Cystatin-B, a small inhibitor of cysteine proteases, poses an awkward chemical problem for a binder. The site is made of strand edges and loops rather than a deep pocket, and much of it is small: glycines, alanines and a serine offer little for a side chain to grip. Among them sit a few greasy residues, a proline and a histidine, with acidic and basic side chains close by. A binder has to cover the greasy parts without burying a charge that has no partner.

The target, cystatin-B: MMCGAPSATQPATAEIQAIADKVKSQLEEKENKTFPVFKAVEFKSQVVAGRNLFIKVQVDDDDFVHLRVFESLPHENKPLTLSSYQTNKSRHDELTYF
The starting binder, a 78-residue helical minibinder: GFERLERERFREFERRVRRAARERGAPEVDVQTFLNAFRLGLGRIREPYEKGVSMPKLRRYADAVIRWYLRILINQFQ

Co-folded model of the target and the binder:
């Protein structure tokens, strides 16, 4: 059962790029490599007590990753968390709830 | 107490979401979806209440949650 208010896939905004940048080091640690290209291109969200963000990030000309990032409520003052991710995605792979 | 804070802030959020929905022609089902999501977030303030956070501070948390939800959810009417 999906909780909250889901959204359609939308173009990434400056806010979404900033969020991606803040979890980039978590991805780099998990993948044991650096990502010199890290451009958010699309996202969708699921609003819960906080929100889950699903972000498509371009990491090379034909190489994309999908990130799941949790943003907590403002009074909770918790850092953004990279909850899950998928690598080796293409430009045309649609974002899903993963 | 907490229940009064919760009720008053929910009413405020509902008024603002319904105003935005009228302006944008959003259907009632979308309004209800937003209210249900907000109810979950507002309910999370019970934890600091139970830990003894003062009522003025809880009111500020609730107001911040209202602003956060409004910013995110109203953009989804587009």
């Amino acid at each position: 059962m999906m909780c909250g208010a889901p959204s359609a896939t939308q173009p990434a905004t400056a806010e979404i790029q900033a969020i991606a940048d803040k979890v980039k080091s978590q991805l780099e640690e998990k993948e044991n490599k650096t990502f010199p290209v890290f451009k958010a291109v699309e996202f969708k969200s699921q609003v819960v007590a906080g929100r889950n963000l699903f972000i498509k990030v371009q990491v090379d000309d034909d190489d994309f990753v999908h990130l799941r990032v949790f943003e907590s409520l403002p009074h909770e003052n918790k850092p953004l968390t990279l909850s899950s991710y998928q690598t080796n995605k293409s430009r045309h792979d649609e974002l899903t709830y993963f | 107490g907490f229940e009064r804070l919760e009720r008053e802030r929910f009413r405020e959020f509902e008024r603002r979401v319904r105003r935005a929905a009228r302006e944008r022609g959003a259907p009632e089902v979308d309004v209800q979806t937003f209210l249900n999501a907000f109810r979950l977030g507002l309910g999370r303030i019970r934890e600091p209440y139970e830990k003894g956070v003062s009522m003025p501070k809880l009111r500020r948390y609730a107001d911040a949650v209202i602003r956060w939800y409004l910013r995110i959810l109203i953009n989804q009417f587009q």

The structures and the binding outcomes described here are all computed predictions, and none has been tested at the bench.

The starting binder uses two helices. From helix 2, T33 and F34 lie against the target's A5, while R44 covers A49 and L73 and forms a salt bridge with E76. From helix 3, Y61 meets H75, A64 and V65 meet P74, W68 spans G50, R51, E71, L73 and P74, Y69 covers V47 and L73, I72 rests on R51, and Q76 reaches S7 and S45. Each mutant is compared with the current lead, and replaces it only if its predicted binding is better.

It is through Y69->R that the binder is modified, and its predicted affinity for the target falls sharply. In helix 3, Y69 lies over the target's V47 and L73, and its side chain hydrogen-bonds to the backbone of V48. The model can't place R69 with any confidence. A likely reason is that a charged side chain is a poor substitute for an aromatic one beside valine and leucine. The starting binder remains the lead.

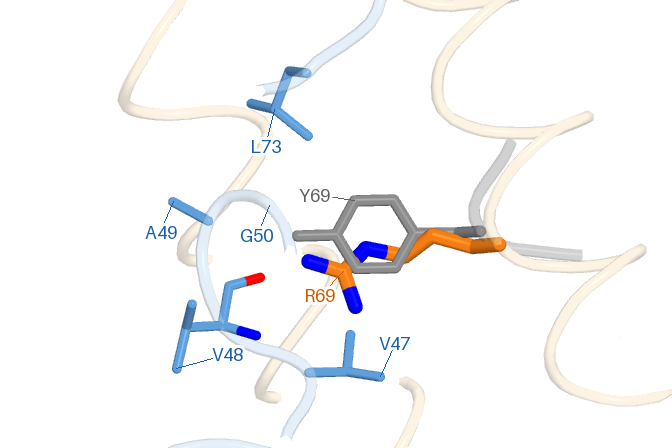
Close-up of Y69->R laid onto the earlier design's pose, with the old side chain gray, the new one orange, and target residues V47, V48, A49, G50 and L73 blue. These views use one predicted model apiece and draw its polar contacts as dashes; a bond that most other predictions lack is treated as absent in the text.

On the matter of Y61->R, predicted binding suffers. Y61, also in helix 3, sits against the target's H75, and R61 still does. Around it, A37 picks up V47 and V48, and Y69 gains a hydrogen bond to the backbone of G50, but T33 loses A5 and V65 loses P74. The new side chain keeps the contact but not the aromatic ring, which may be what H75 favors. The lead is unchanged.

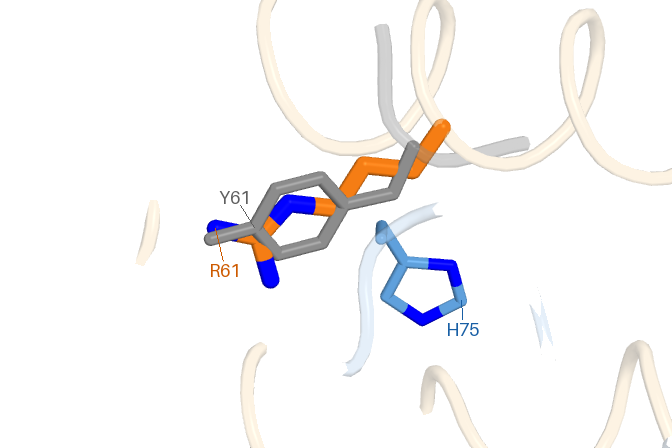
Close-up of Y61->R beside target residue H75.

The double mutant Y61->N with R71->Y is set against the current lead, and its binding to the target is predicted to be far inferior. N61 still touches H75, though V65 loses P74 and A37 gains V47. Further along helix 3, R71 makes a salt bridge with the target's E15 while sitting near the like-charged R51; Y71 only grazes E15. Losing that charge pairing may contribute, but the two substitutions arrive together and the blame can't be divided. The lead stays.

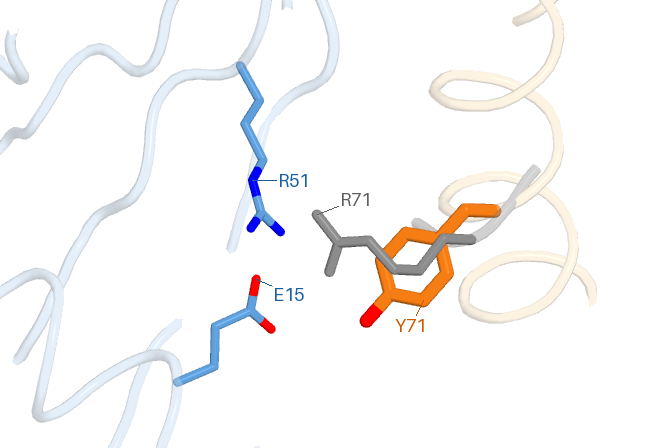
Close-up of R71->Y, with target residues E15 and R51.

It is R44->G whose consequences for binding are reported here: the model expects binding to worsen greatly. In helix 2, R44 lies along the target's A49 and L73 and pairs with E76, despite having K78 nearby. Glycine has no side chain to do any of this, and G44 makes only slight contact with L73 and H75. W68 also loses L73. The simplest inference is that both the coverage and the charge pairing are missed. The current lead carries on.

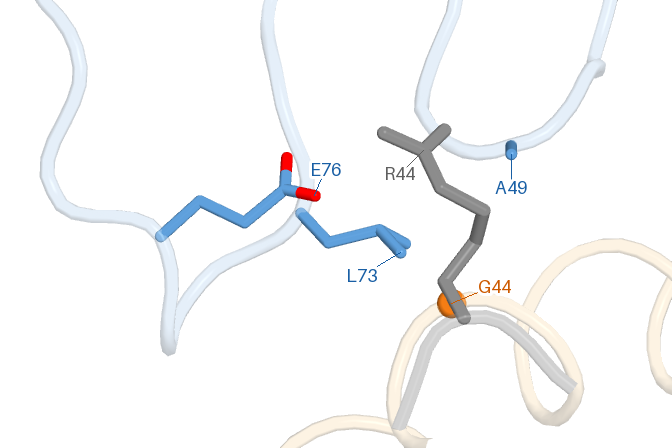
Close-up of R44->G, with target residues A49, L73 and E76.

Here Y61->K is examined. Binding to the target is predicted to be strongly diminished by it. K61 keeps its place against H75, as the tyrosine did. T33 gains G4, A37 gains V47 and Y69 gains a hydrogen bond to the backbone of G50, while V65 gives up P74. As with arginine here, the touch on H75 survives but the aromatic ring does not, and that is the plausible cost. The lead doesn't change.

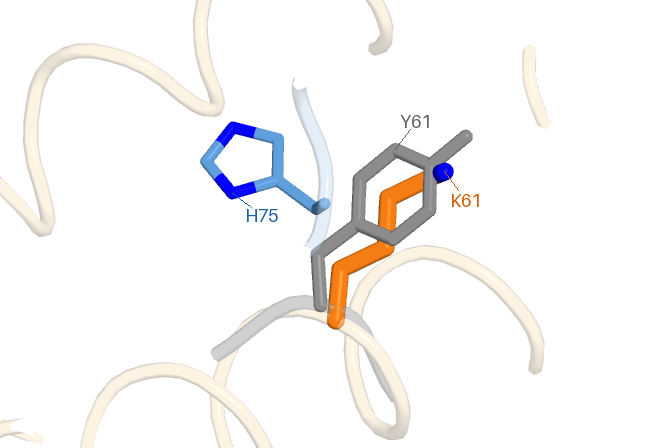
Close-up of Y61->K beside target residue H75.

Under W68->E, the interface with the target is expected to become much weaker. W68 is the broadest contact in helix 3, covering G50, R51, E71, L73 and P74 of the target. E68 has no reliably predicted position. Glutamate is smaller, and it brings a negative charge to a patch that already contains the acidic E71, so both size and charge probably count against it. The lead is kept.

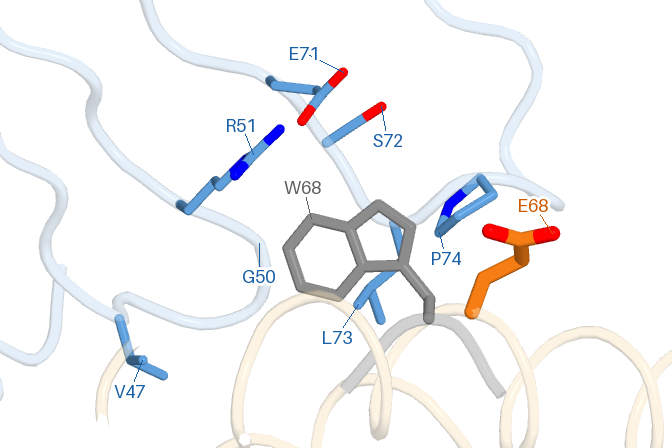
Close-up of W68->E, with target residues V47, G50, R51, E71, S72, L73 and P74.

It is through G41->H and I45->H, both in helix 2, that the binder is modified, and its predicted affinity for the target falls by a wide margin. G41 lightly meets A49 and L73, and I45 lightly meets H75. H41 settles against L73, but H45 has no lasting contact with the target. Nearby, R44 loses both A49 and L73, T33 trades A5 for G4 and V47, and V65 gains L73. The bulkier H41 may be crowding R44 off its surface, though no mutant separates the two histidines. The lead holds its place.

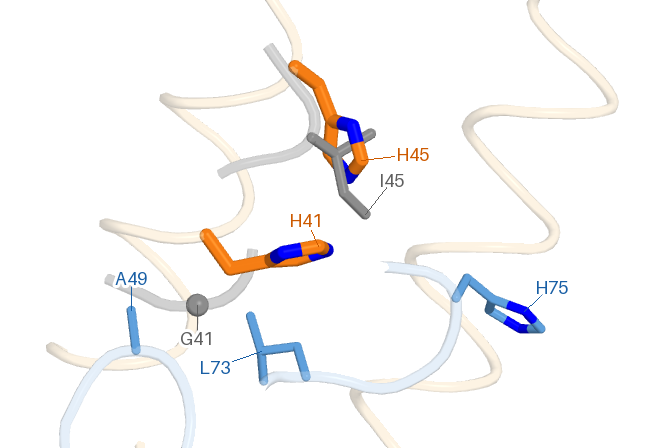
Close-up of G41->H and I45->H, with target residues A49, L73 and H75.

On the matter of Q76->Y, predicted binding is essentially unaffected. Near the end of helix 3, Q76 lies against the target's S7 and hydrogen-bonds to S45. Y76 still meets S7, adds P6, and exchanges the S45 bond for one to the backbone of A5. Elsewhere A37 gains V47 and V48 and Y69 gains the backbone of G50, while T33 loses A5 and Y69 loses V47. Gains and losses seem to cancel. With no advantage to show, this mutant is not carried forward.

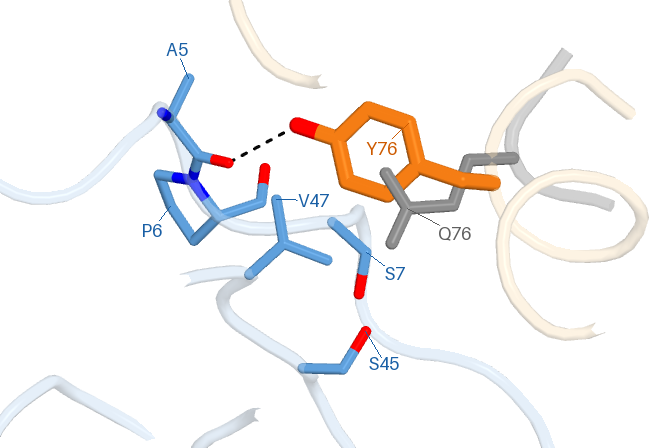
Close-up of Q76->Y, with target residues A5, P6, S7, S45 and V47.

The double mutant R44->F with Y69->L is set against the current lead, and its predicted binding to the target is found to be far inferior. Neither F44 nor L69 is placed with confidence. The pair removes the salt bridge to E76 and the tyrosine's hydrogen bond to the backbone of V48, so greasy side chains alone may not be enough here. How much each contributes can't be told. The lead remains.

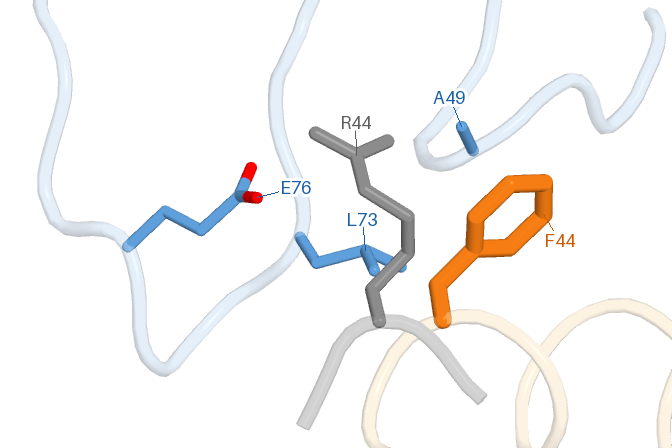
Close-up of R44->F, with target residues A49, L73 and E76.

It is Y69->I whose consequences for binding are reported here: binding is predicted to worsen. I69 finds no stable contact with the target, so V47, L73 and the bond to the V48 backbone are all given up. Q76 loses its hydrogen bond to S45, while T33 gains G4, A37 gains V47 and V65 gains L73. Isoleucine is greasy, but it has neither the ring nor the hydroxyl of tyrosine, which probably explains the loss. The lead is as before.

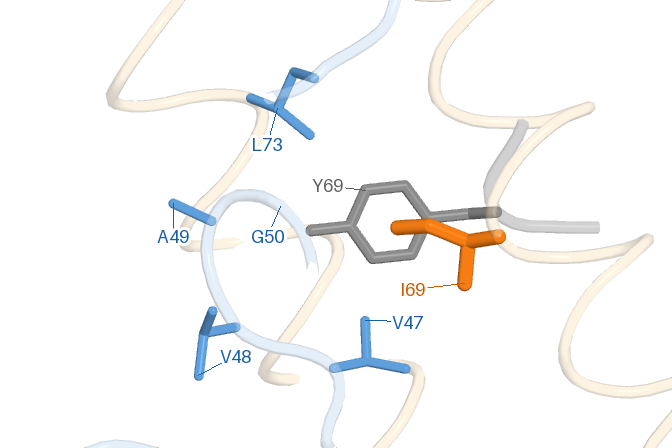
Close-up of Y69->I, with target residues V47, V48, A49, G50 and L73.

Here I72->S is examined. Binding to the target is predicted to be greatly diminished by it. I72, in helix 3, rests on the target's R51. S72 makes only fleeting contact with R51 and V47. Serine is smaller and more polar, and probably covers too little of this surface. The lead is retained.

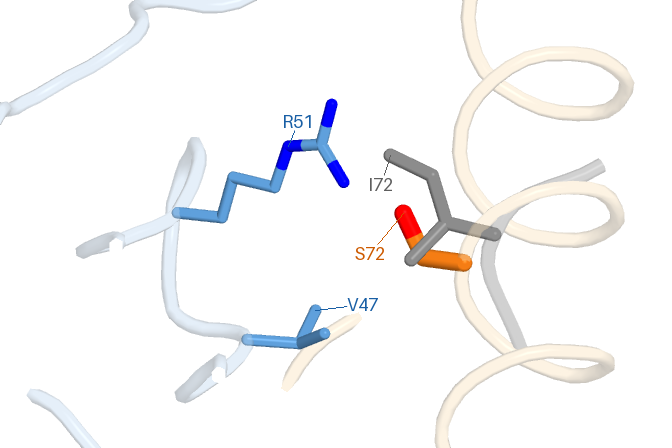
Close-up of I72->S, with target residues V47 and R51.

Under A20->L, the interface with the target is expected to become stronger. Residue 20 is in helix 1 and has no steady contact with the target, as alanine or as leucine. The differences lie in helix 2, where A37 now meets V47 and V48, and T33 exchanges A5 for G4. The contacts don't show how residue 20 brings this about; a larger greasy side chain may steady the binder's own packing. This mutant becomes the current lead, so L20 is carried forward.

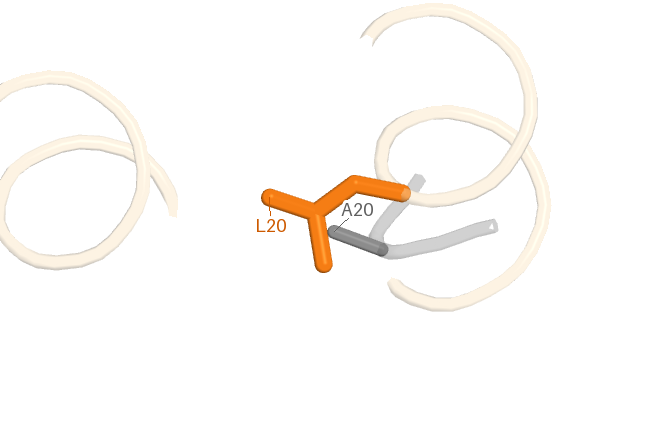
Close-up of A20->L, where no target residue is close enough to be drawn.

It is through Y61->N, now on its own and in the new lead, that the binder is modified, and its predicted affinity for the target falls. N61 touches H75 just as Y61 does, and no other contact changes. The contact list therefore can't account for the loss, but asparagine is smaller and has no aromatic ring, which fits the results with arginine and lysine. The lead keeps its tyrosine.

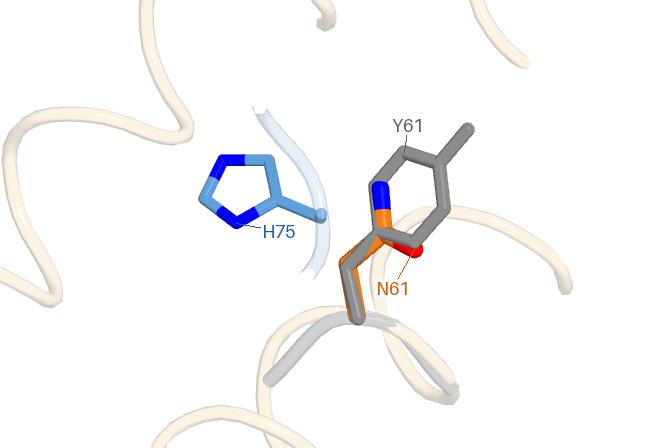
Close-up of Y61->N beside target residue H75.

On the matter of F34->Y with R44->K, both in helix 2, predicted binding suffers badly. In this lead F34 lies against V47, and Y34 does too. K44 retains A49, L73 and the salt bridge with E76, and T33 even gains A5. The contacts don't explain so large a drop. The added hydroxyl beside V47 is one possible cost, but the two changes can't be separated. The lead stands.

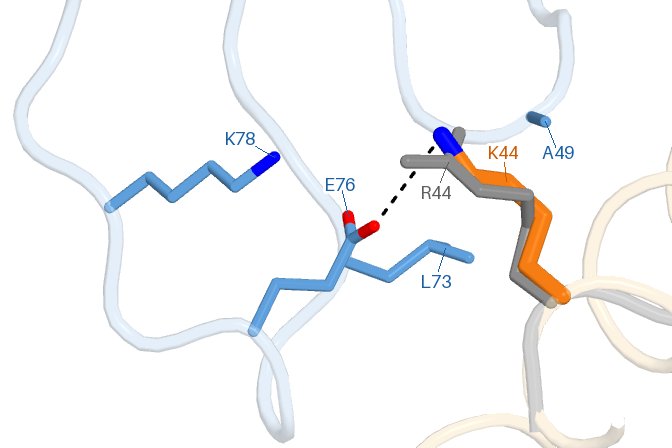
Close-up of R44->K, with target residues A49, L73, E76 and K78.

The double mutant T33->N with P48->L is set against the current lead, and its binding to the target is predicted to be superior. N33 stays against G4, as T33 does, and L48, like P48, only brushes H75. The gains are elsewhere: L40 now meets A49, and V65 meets L73. More greasy coverage may be what helps, but credit can't be assigned to either substitution. Both are carried forward, alongside L20, in the new lead.

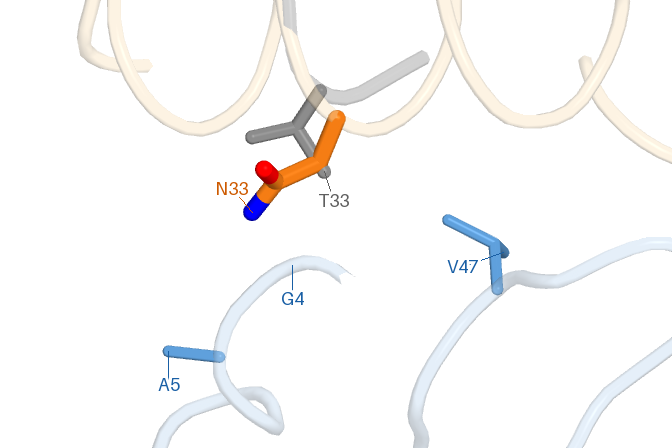
Close-up of T33->N, with target residues G4, A5 and V47.

It is A37->T and Q76->K whose consequences for binding are reported here: binding is predicted to worsen greatly. T37, in helix 2, still covers V47 and V48. K76 keeps S7 and hydrogen-bonds to the backbone of A5, but loses Q10. L40 loses A49, I45 loses H75 and V65 loses L73, so the greasy coverage shrinks, which may be the reason. Which substitution causes it is unresolved. The lead is unchanged.

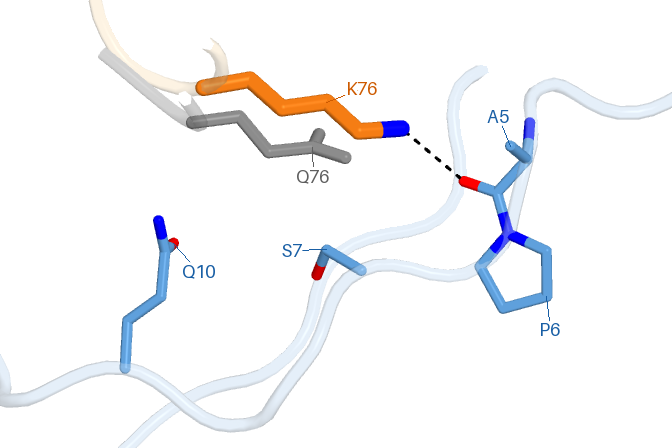
Close-up of Q76->K, with target residues A5, P6, S7 and Q10.

Here F34->I is examined. Binding to the target is predicted to be much diminished by it. I34 still lies against V47, and Q76 gains a hydrogen bond to S45, but V65 loses L73. Isoleucine is smaller and not aromatic, so the phenylalanine ring probably matters beyond merely touching V47. The lead is not replaced.

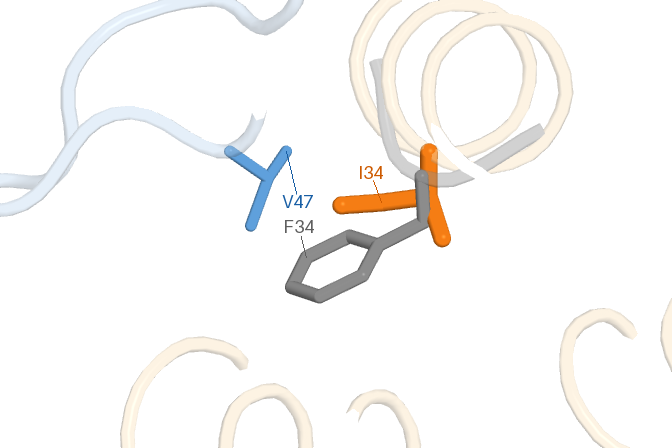
Close-up of F34->I beside target residue V47.

The best design overall is therefore the lead carrying A20->L, T33->N and P48->L, which is predicted to bind far better than the starting binder.

The final binder: GFERLERERFREFERRVRRLARERGAPEVDVQNFLNAFRLGLGRIRELYEKGVSMPKLRRYADAVIRWYLRILINQFQ

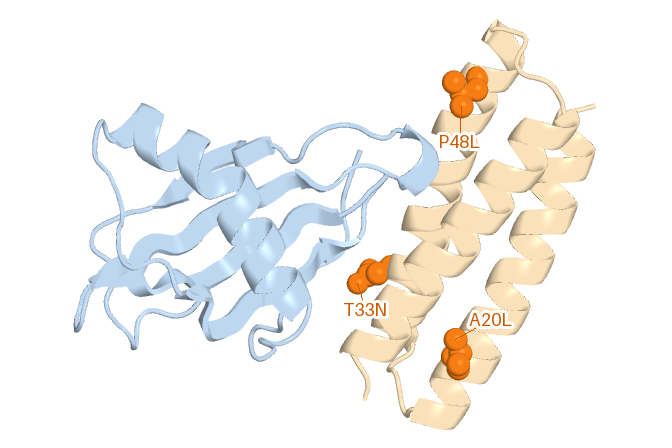
The whole final complex, with the target pale blue, the binder pale orange, and the side chains that differ from the start shown as orange spheres.

What the predictions favor at this site is a few large, well-chosen side chains on helices 2 and 3. Position 69 needs tyrosine, which pairs an aromatic ring over V47 and L73 with a hydrogen bond to the target's backbone; arginine and isoleucine both lose out there. Position 68 favors tryptophan and should not carry a negative charge near E71. Position 61 favors an aromatic side chain against H75, since arginine, lysine and asparagine all keep the contact yet are predicted to bind less well. Position 72 needs greasy bulk beside R51, and position 34 favors phenylalanine over isoleucine at V47.

Position 44 wants a long, positively charged side chain that can cover A49 and L73 and pair with E76. Glycine clearly fails; lysine remains uncertain, because it was tried only alongside F34->Y. Position 76 is more forgiving, accepting glutamine or tyrosine, while lysine there is clouded by its partner A37->T. The value of R71's salt bridge with E15 is likewise unsettled, as is the effect of histidine at 41 or 45.

Two broader lessons follow. A contact that survives a substitution is no guarantee that predicted binding survives with it, as positions 61 and 34 show. And a residue that never touches the target can still matter, as A20->L suggests.